An arginine stands on one helix of the toxin Doc from Acidimicrobiaceae, with a tyrosine one turn away and a tryptophan on a nearby strand. Together they offer charge, hydrogen bonds and aromatic surface to a 78-residue minibinder. All the structures and outcomes here come from computer predictions of the interface, and none has been measured.

The target: MTRYIDLADFLIIAEAVLGIDAKVLARSVRIDLAESALYSPSSSFDGIEFYQGFALKAAVLVMHLVKNHPLPDGNKRSSYVCLREFVHRNNYTWKTGANDEIVSTMIKVASDDITLEELTKWISSRILPA

The starting binder: MSLRLIGLVEVLGIKEELGEKGNLTDEEIIEVLQRKVNDYERFMKTPEFDDLSDSDKQIVKERFQDLQVIILLIKDDQ

Computed backbone of the complex, before any changes:
């Protein structure tokens, strides 16, 4: 059973990553855009999940968080931390090394220079079952 | 201590700094994270790190990487 990142998780992450008070964050966040991104990986029709496989769900999460832009600033770094928590929460190991590759991948998501399929393959290459 | 129970949010140390100083600038955030990077780098050179399980060593290495990546992403946004 996949353990998803919910809105409460996202807000805790965003507060910690942005270094701003929860009350200021609450006024700044576009909650509907955040919820749309956070619920996308679990989307289903008539009990059939739209995105099957952990790496694809993770790619959907990251892509929607960055592109929906729920925060006024810090969407890339907040999305990265959400990805890392999603990986850990679901008992995957994150491969170390290649910091510049990770950063460039997040930039490509923000600049629409990577497809969902490419991002899924990249995430799949970065994780191992724990 | 099991490092698997410590969420990345708690490891960043930003929440503690926020509680002491109020809202932080990006430069203050980078300073906090860089201190953590330095702490992790020193810890990974100690016998205590060498004695950790392979699983716990991996968690430490992952956190060290995450701190560095977050710093780089902040700098990219500036």
């Amino acid at each position: 059973m996949t353990r998803y990142i919910d809105l409460a998780d996202f807000l805790i992450i965003a507060e910690a990553v942005l270094g701003i008070d929860a009350k200021v964050l609450a006024r700044s966040v576009r909650i509907d855009l955040a919820e749309s991104a956070l619920y996308s990986p679990s989307s289903s029709f008539d009990g059939i999940e739209f995105y099957q496989g952990f790496a694809l769900k993770a790619a959907v999460l990251v892509m929607h968080l960055v592109k929906n832009h729920p925060l006024p600033d810090g969407n890339k770094r907040s999305s990265y931390v959400c990805l890392r928590e999603f990986v850990h929460r679901n008992n995957y190991t994150w491969k170390t090394g290649a910091n510049d590759e990770i950063v460039s991948t997040m930039i490509k998501v923000a600049s629409d220079d990577i497809t969902l399929e490419e991002l899924t393959k990249w995430i799949s290459s970065r994780i191992l079952p724990a | 201590m099991s490092l698997r129970l410590i969420g990345l949010v708690e490891v960043l140390g930003i929440k503690e700094e926020l509680g002491e100083k109020g809202n932080l600038t990006d430069e203050e955030i980078i300073e906090v994270l860089q201190r953590k990077v330095n702490d992790y780098e020193r810890f990974m050179k100690t016998p205590e790190f060498d004695d950790l399980s392979d699983s716990d060593k991996q968690i430490v290495k992952e956190r060290f990487q995450d701190l560095q990546v977050i710093i780089l992403l902040i700098k990219d946004d500036q």

The binder lays its fifth helix across that trio, Arg84, Tyr80 and Trp94, while its earlier helices and loops meet the target around Ala16 and Gly19. Each mutant is built on, and compared with, the best design so far: the incumbent. Substitutions always belong to the binder, and they come in threes, so explanations are inferences.

## Mutant 1: the fifth helix

In the model, Gln58Asn, Glu62Arg and Asp77Ser make the binder far less sticky. Glu62 forms a salt bridge with the target's Arg84, whereas arginine puts like charges together. Positions 58 and 62 also lose their hydrogen bonds to the target's Trp94 backbone, and Ser77 keeps only a hydrogen bond to its Lys76. The starting design stays.

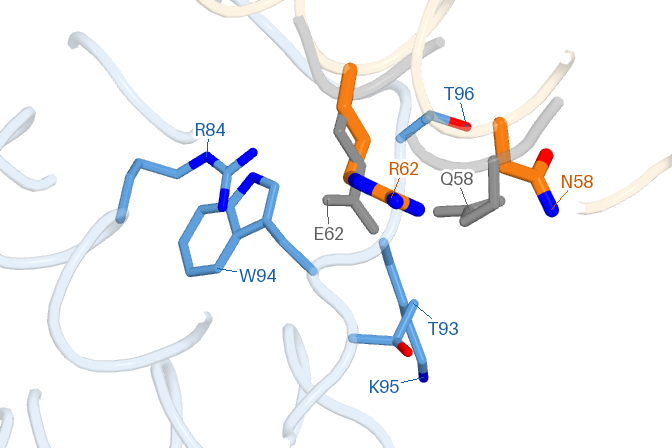
Glu62Arg and Gln58Asn near the target's Arg84 and Trp94, with old side chains gray, new ones orange and target residues blue. Only one of the repeated predictions is pictured each time, with dashes for its possible hydrogen bonds; only those that persist from model to model count as bonds in the text.

## Mutant 2: two rings and a proline

Arg4Phe, Ile14Phe and Leu73Pro probably leave the binder holding much less tightly, and no reliable pose emerges. Leu73 normally nestles among the target's Lys76, Arg77, Tyr80, Val103 and Met106. Proline lacks a backbone hydrogen-bond donor and may disrupt the helix there, though there are no new contacts to confirm this.

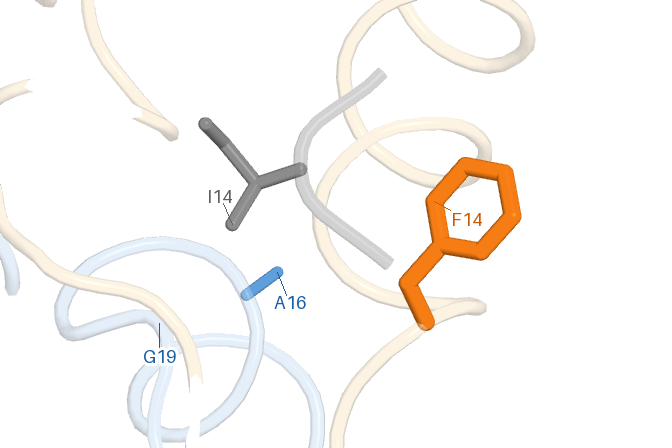
Ile14Phe, laid onto the earlier pose, beside the target's Ala16 and Gly19.

## Mutant 3: similar chemistry, different reach

Put simply, Arg4Lys, Gln58Thr and Glu62Asp are predicted to loosen the binder's grip. Asp62 keeps the salt bridge to the target's Arg84, but neither it nor Thr58 bonds to the Trp94 backbone. Lys4 also leaves the target's His88. Matching the charge seems insufficient when these other contacts go.

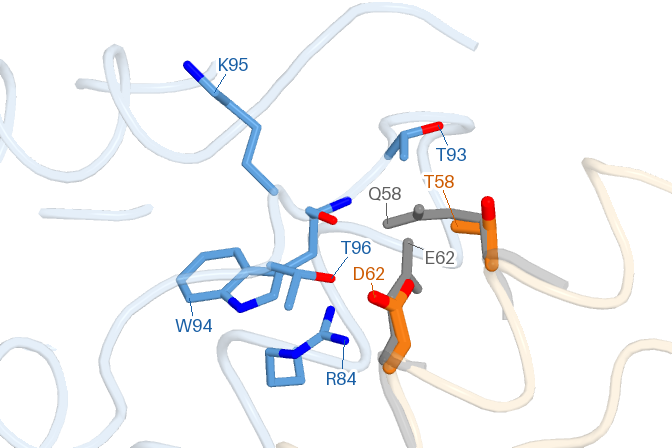
Glu62Asp and Gln58Thr near the target's Arg84, Thr93 and Trp94.

## Mutant 4: a tyrosine and two histidines

When Leu18Tyr, Gln65His and Gln68His are modeled, the complex is about as stable as before. Both histidines hydrogen-bond to the target's Asn99, but position 65 gives up its Trp94 and Gly97 bonds, and Tyr18 finds no lasting contact. Gains and losses may cancel, and the incumbent stays.

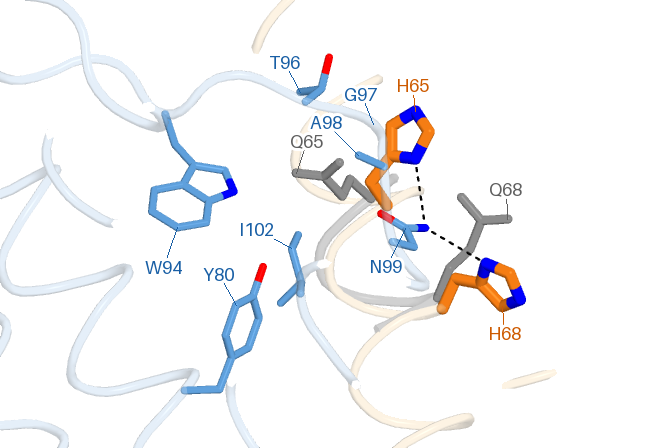
Gln65His and Gln68His near the target's Trp94, Gly97 and Asn99.

## Mutant 5: positions 4, 68 and 73

The Arg4Lys, Gln68Ala and Leu73Phe mutant is expected to bind worse and is dropped. Phe73 touches the same five target residues as leucine, Ala68 grazes the target's Asn99 as glutamine did, and Lys4 loosens on its His88. Such small contact changes do not clearly explain the loss.

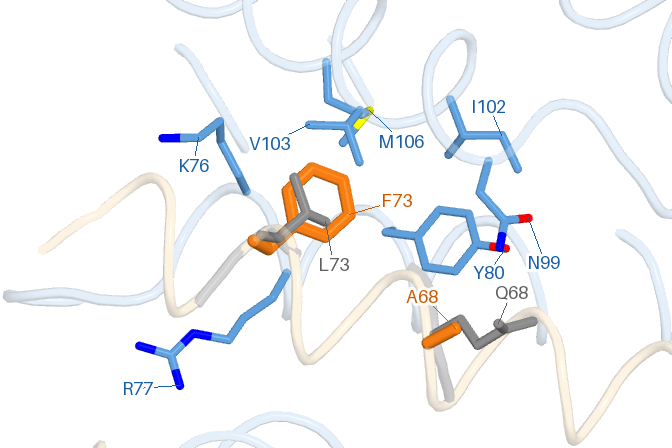
Leu73Phe and Gln68Ala near the target's Tyr80, Asn99 and Val103.

## Mutant 6: along one helix

For Glu62Lys, Leu72Phe and Ile74Thr, the prediction is strongly unfavorable. Phe72 still rests on the target's Val103, and Thr74 adds a hydrogen bond to its Arg77. Lys62, however, loses both Arg84 and Trp94 on the target, touching only Thr96. Again, a positive charge here looks costly.

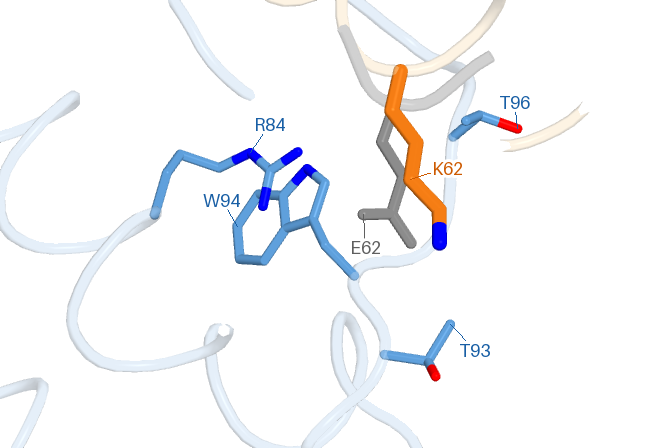
Glu62Lys near the target's Arg84, Trp94 and Thr96.

## Mutant 7: three nonpolar swaps

Leu18Val, Ile29Leu and Leu67Ala make the modeled binder stickier. Val18 keeps the target's Gly19 and Ile20 but leaves Glu15, Leu29 still meets the target's Leu18, and position 67 makes no regular contact either way. The binder's Asp77 takes over from its Asp26 in pairing with the target's Arg77. A subtle reseating may be responsible, but no single cause stands out. All three carry forward in the new incumbent.

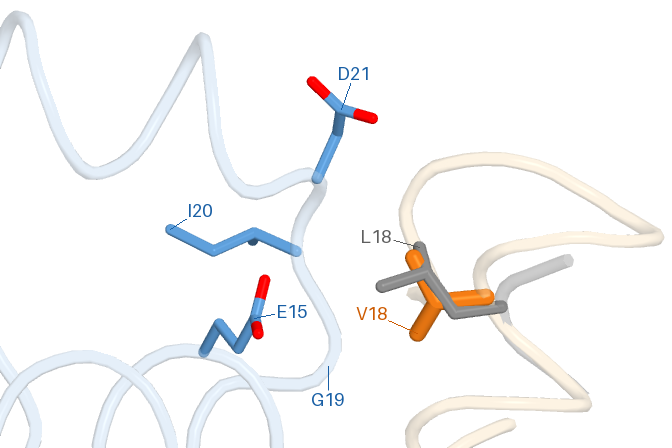
Leu18Val beside the target's Glu15, Gly19, Ile20 and Asp21.

## Mutant 8: the binder's loops

Ser2Thr, Ile6Glu and Asn23Ile probably weaken binding. Thr2 gains a hydrogen bond to the target's Glu85, while Glu6 finds no stable partner. Ile23 still touches the target's Ile20, but its hydrocarbon side chain cannot replace asparagine's bond to the Asp21 backbone, a plausible cost.

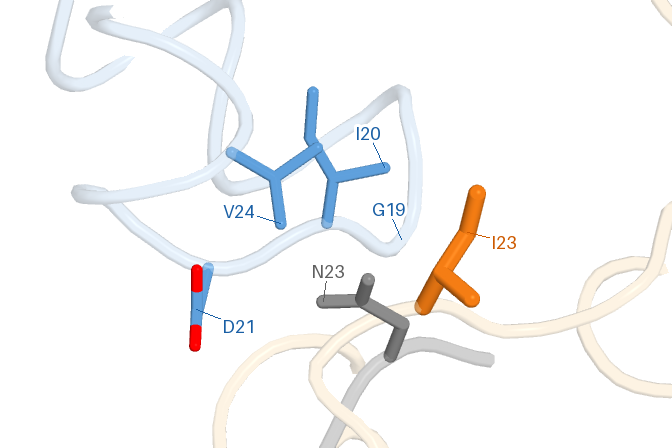
Asn23Ile beside the target's Ile20 and Asp21.

## Mutant 9: positions 29, 66 and 73

With Leu29Gln, Asp66Val and Leu73Ala, the binder is predicted to stick far less tightly. Val66 loses aspartate's hydrogen bond to the target's Tyr80 and salt bridge to Arg84. Little Ala73 touches only the target's Arg77, abandoning Lys76, Val103 and Met106. Gln29 hydrogen-bonds to the target's Arg77 and Leu18 backbone, apparently too little compensation.

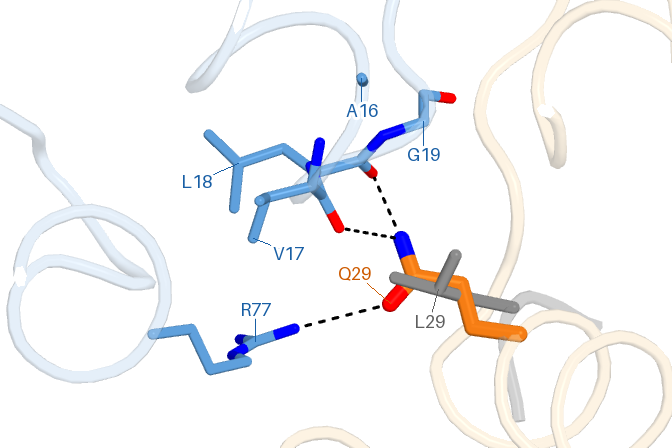
Leu29Gln near the target's Leu18 and Arg77.

## Mutant 10: positions 5, 15 and 62

Modeling Leu5Phe, Lys15Pro and Glu62Asn leaves the complex's stability roughly unchanged. Phe5 has no consistent partner, and Pro15 trades a salt bridge with the target's Glu15 for contact with Ala16. Asn62 loses the Arg84 salt bridge but hydrogen-bonds to the target's Thr96 and Trp94 backbone. A neutral residue therefore seems tolerable here if it makes those bonds. The incumbent stays.

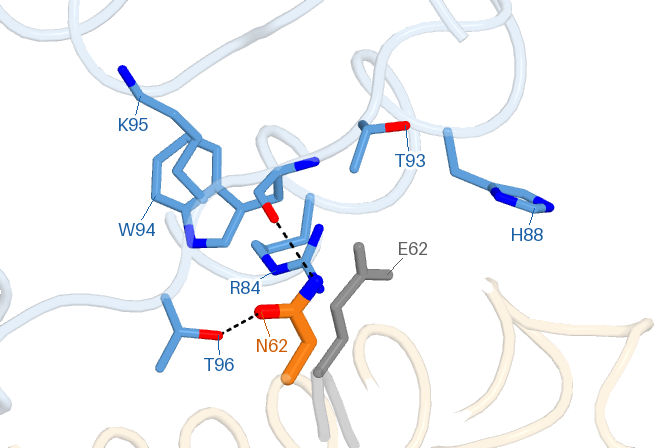
Glu62Asn near the target's Arg84, Trp94 and Thr96.

## Mutant 11: an amide, an amine and a phenol

The Gly7Asn, Asp66Lys and Leu73Tyr mutant is predicted to bind far worse, with no trustworthy pose. Position 7 had no settled contact to lose. Lysine would put a positive charge where Asp66 pairs with the target's Arg84, and tyrosine might crowd leucine's niche, but both ideas are conjecture.

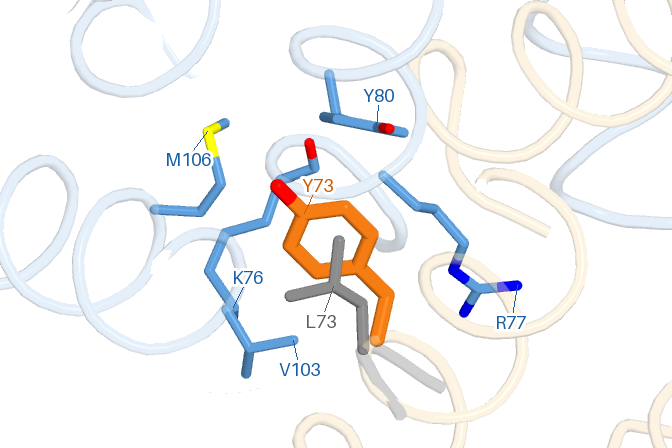
Leu73Tyr, laid onto the earlier pose, among the target's Lys76, Arg77, Tyr80, Val103 and Met106.

## Mutant 12: positions 14, 66 and 73

Ile14Glu, Asp66Gln and Leu73Tyr are also highly unfavorable in the prediction, and the pose is again uncertain. Glutamine removes the charge facing the target's Arg84, and glutamate replaces a nonpolar partner for its Ala16. Because positions 66 and 73 change together again, their effects cannot be separated.

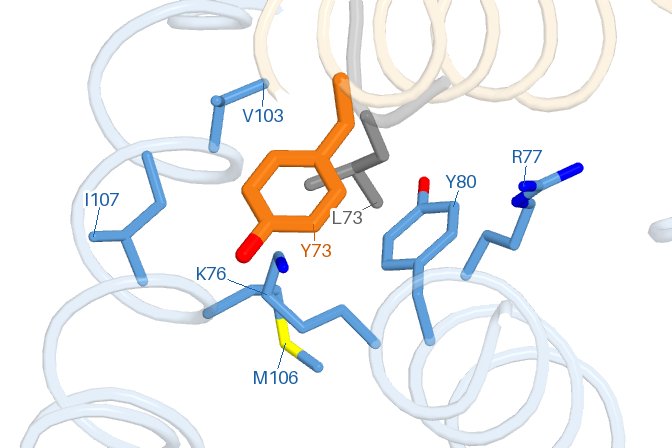
Leu73Tyr, laid onto the earlier pose, near the target's Tyr80, Val103, Met106 and Ile107.

## Mutant 13: near the N-terminus

Leu5Ala, Ile6Glu and Leu8Ile render the binder stickier in the model. Ala5 makes no steady contact, but where Leu8 only brushed the target's Val81, Ile8 lies against Arg84 and Glu85 and bonds to Glu85 through its backbone. Glu6's backbone bonds to the target's His88, and the binder's Arg4 gains hydrogen bonds to His88 and the Tyr92 backbone.

Ile6Glu found no partner in mutant 8, so the benefit probably reflects the whole segment settling differently. All three substitutions join the incumbent.

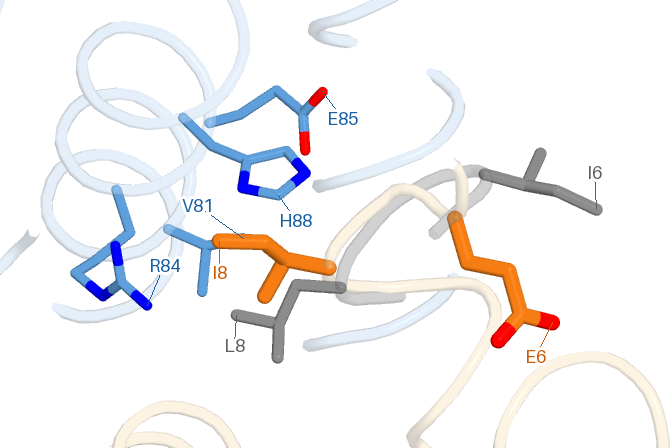
Leu8Ile and Ile6Glu near the target's Arg84, Glu85 and His88.

## Mutant 14: three aromatic side chains

Glu6His, Leu29Phe and Asp76Phe likely leave binding much weaker. Phe29 adds contact with the target's Val17, but Phe76 forfeits the salt bridge to its Lys76. His6 only skims the target's His88, and the binder's Arg4 lets go of that histidine too. Extra bulk seems a poor trade for these polar links.

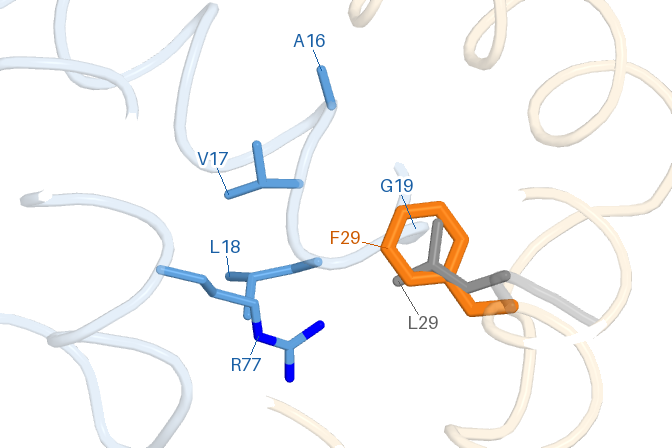
Leu29Phe beside the target's Val17, Leu18 and Gly19.

## Mutant 15: positions 6, 9 and 74

Glu6Thr, Val9His and Ile74Val lower the predicted affinity. Val74 still touches the target's Arg77, but His9 keeps only Ala16 and loses Ile13. Thr6 leaves the target's His88, and the binder's Arg4 loses its bonds to the His88 and Tyr92 backbone, suggesting an unsettled N-terminal segment.

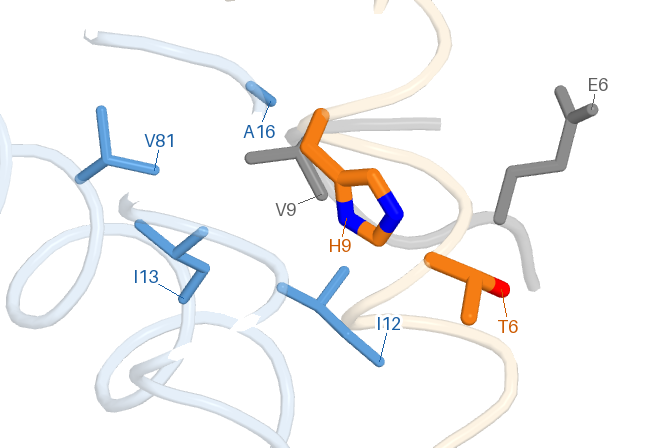
Val9His and Glu6Thr, shown with the target's Ile12, Ile13, Ala16 and Val81.

## Mutant 16: positions 6, 14 and 18

When Glu6Gln, Ile14Phe and Val18Gln are modeled, the complex is greatly destabilized. Phe14 adds contact with the target's Val17, and Gln18 bonds to its Ile20 backbone. Yet Gln6 loses the hydrogen bond to the target's His88, and the binder's Ile8 comes away from Glu85. The N-terminal losses may outweigh the local gains.

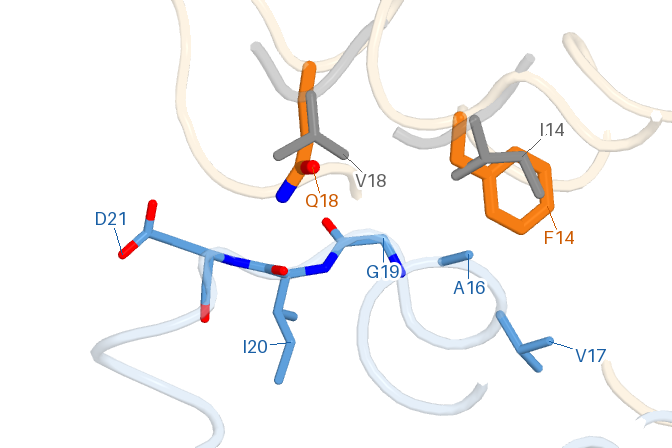
Val18Gln and Ile14Phe near the target's Ala16, Val17 and Ile20.

## Mutant 17: positions 8, 62 and 69

The Ile8Met, Glu62Arg and Val69Thr mutant is computed to bind far worse. Arg62 again faces the like charge of the target's Arg84 and loses Trp94. Met8 shifts from the target's Arg84 and Glu85 to Ile12, while Thr69 bonds to its Asn99 but leaves Ile102. The binder's Arg4 also sheds its hydrogen bonds, so the damage is probably shared.

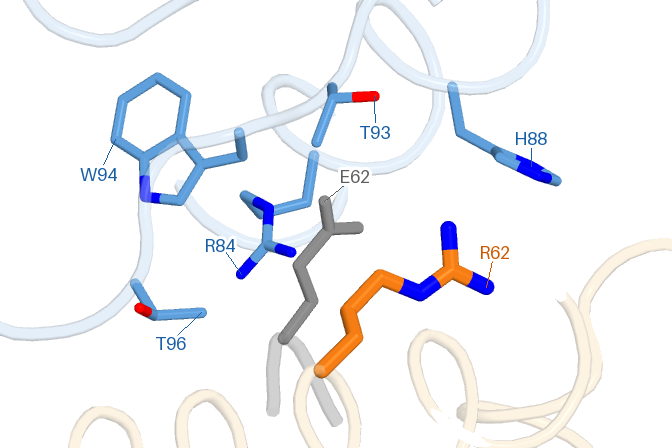
Glu62Arg near the target's Arg84, His88 and Trp94.

## Mutant 18: positions 8, 73 and 76

Ile8Thr, Leu73Phe and Asp76Asn come out unfavorable in the calculation. Thr8 hydrogen-bonds to the target's Glu85 but no longer rests on Arg84, and neutral Asn76 gives up the salt bridge to its Lys76. Phe73 adds contact with the target's Met106, yet both mutants carrying it fall behind. Touching more residues need not mean fitting better.

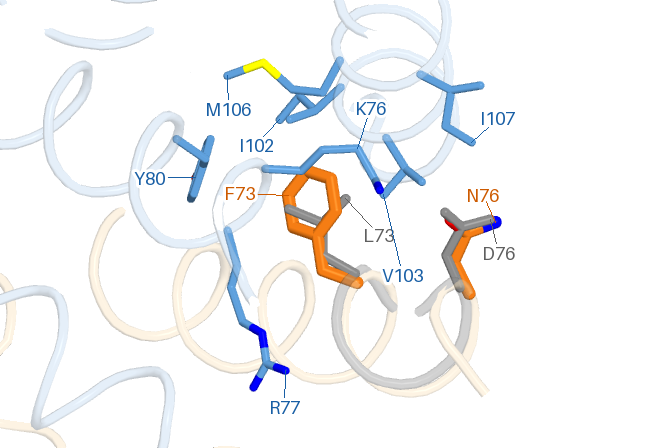
Leu73Phe and Asp76Asn near the target's Lys76, Tyr80, Met106 and Ile107.

## Mutant 19: a valine and two tryptophans

Ile14Val, Asp26Trp and Leu29Trp make the modeled binder far less sticky. Val14 keeps the target's Ala16 and adds Gly19. Trp26 removes a like-charge pairing with the target's Asp73 but finds no partner, and Trp29 moves from its Leu18 and Gly19 to Val17. The binder's Arg4 loses its hydrogen bonds as well, so the large rings may be shifting the pose.

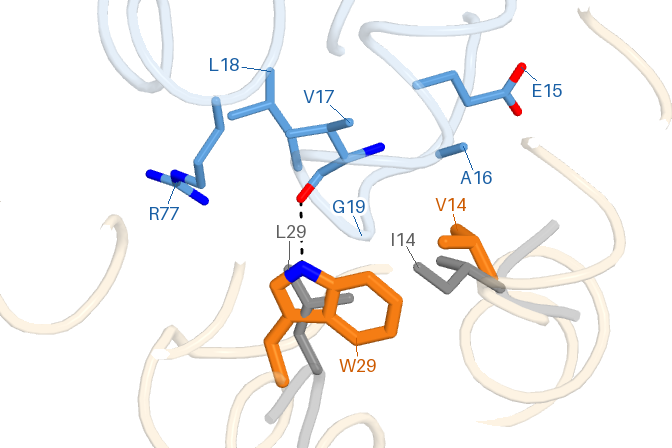
Leu29Trp and Ile14Val near the target's Ala16, Val17, Leu18 and Gly19.

## What this target wants

Mutant 13 is the best design overall, carrying Leu5Ala, Ile6Glu, Leu8Ile, Leu18Val, Ile29Leu and Leu67Ala. It is predicted to bind far better than the start, with a confidently modeled interface.

Its sequence: MSLRAEGIVEVLGIKEEVGEKGNLTDEELIEVLQRKVNDYERFMKTPEFDDLSDSDKQIVKERFQDAQVIILLIKDDQ

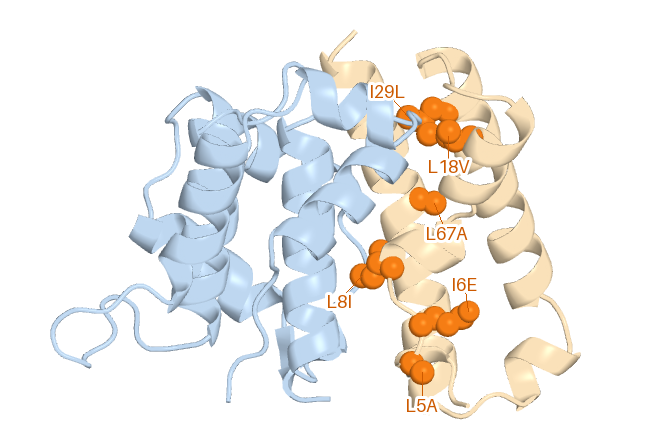
The final complex, with the target pale blue, the binder pale orange and side chains that differ from the start as orange spheres.

The predictions favor keeping the binder's fifth helix as the core of the interface. Glu62 and Asp66 pair with the target's Arg84, and Asp76 and Asp77 meet its Lys76 and Arg77. Position 62 appears to need a polar side chain able to reach the target's Trp94 backbone, with asparagine tolerated. The amides Gln58 and Gln65 add hydrogen bonds nearby, while nonpolar Val69 and Leu73 cover the target's Tyr80, Ile102 and Val103.

Elsewhere, the models favor the binder's Arg4, Ala5, Glu6 and Ile8 as a set, holding the segment against the target's Glu85, His88 and Tyr92. Modest aliphatic side chains at binder positions 9, 14, 18 and 29 suit the surface around the target's Ala16 and Gly19, with Asn23 bonding to its backbone at Asp21.

Since no substitution is tested alone, the cautions are patterns. The predictions argue against positive charge at binder positions 62 and 66, losing the acid at 66 or 76, aromatic or polar residues at 29, and swapping Leu73 for alanine, proline or an aromatic ring.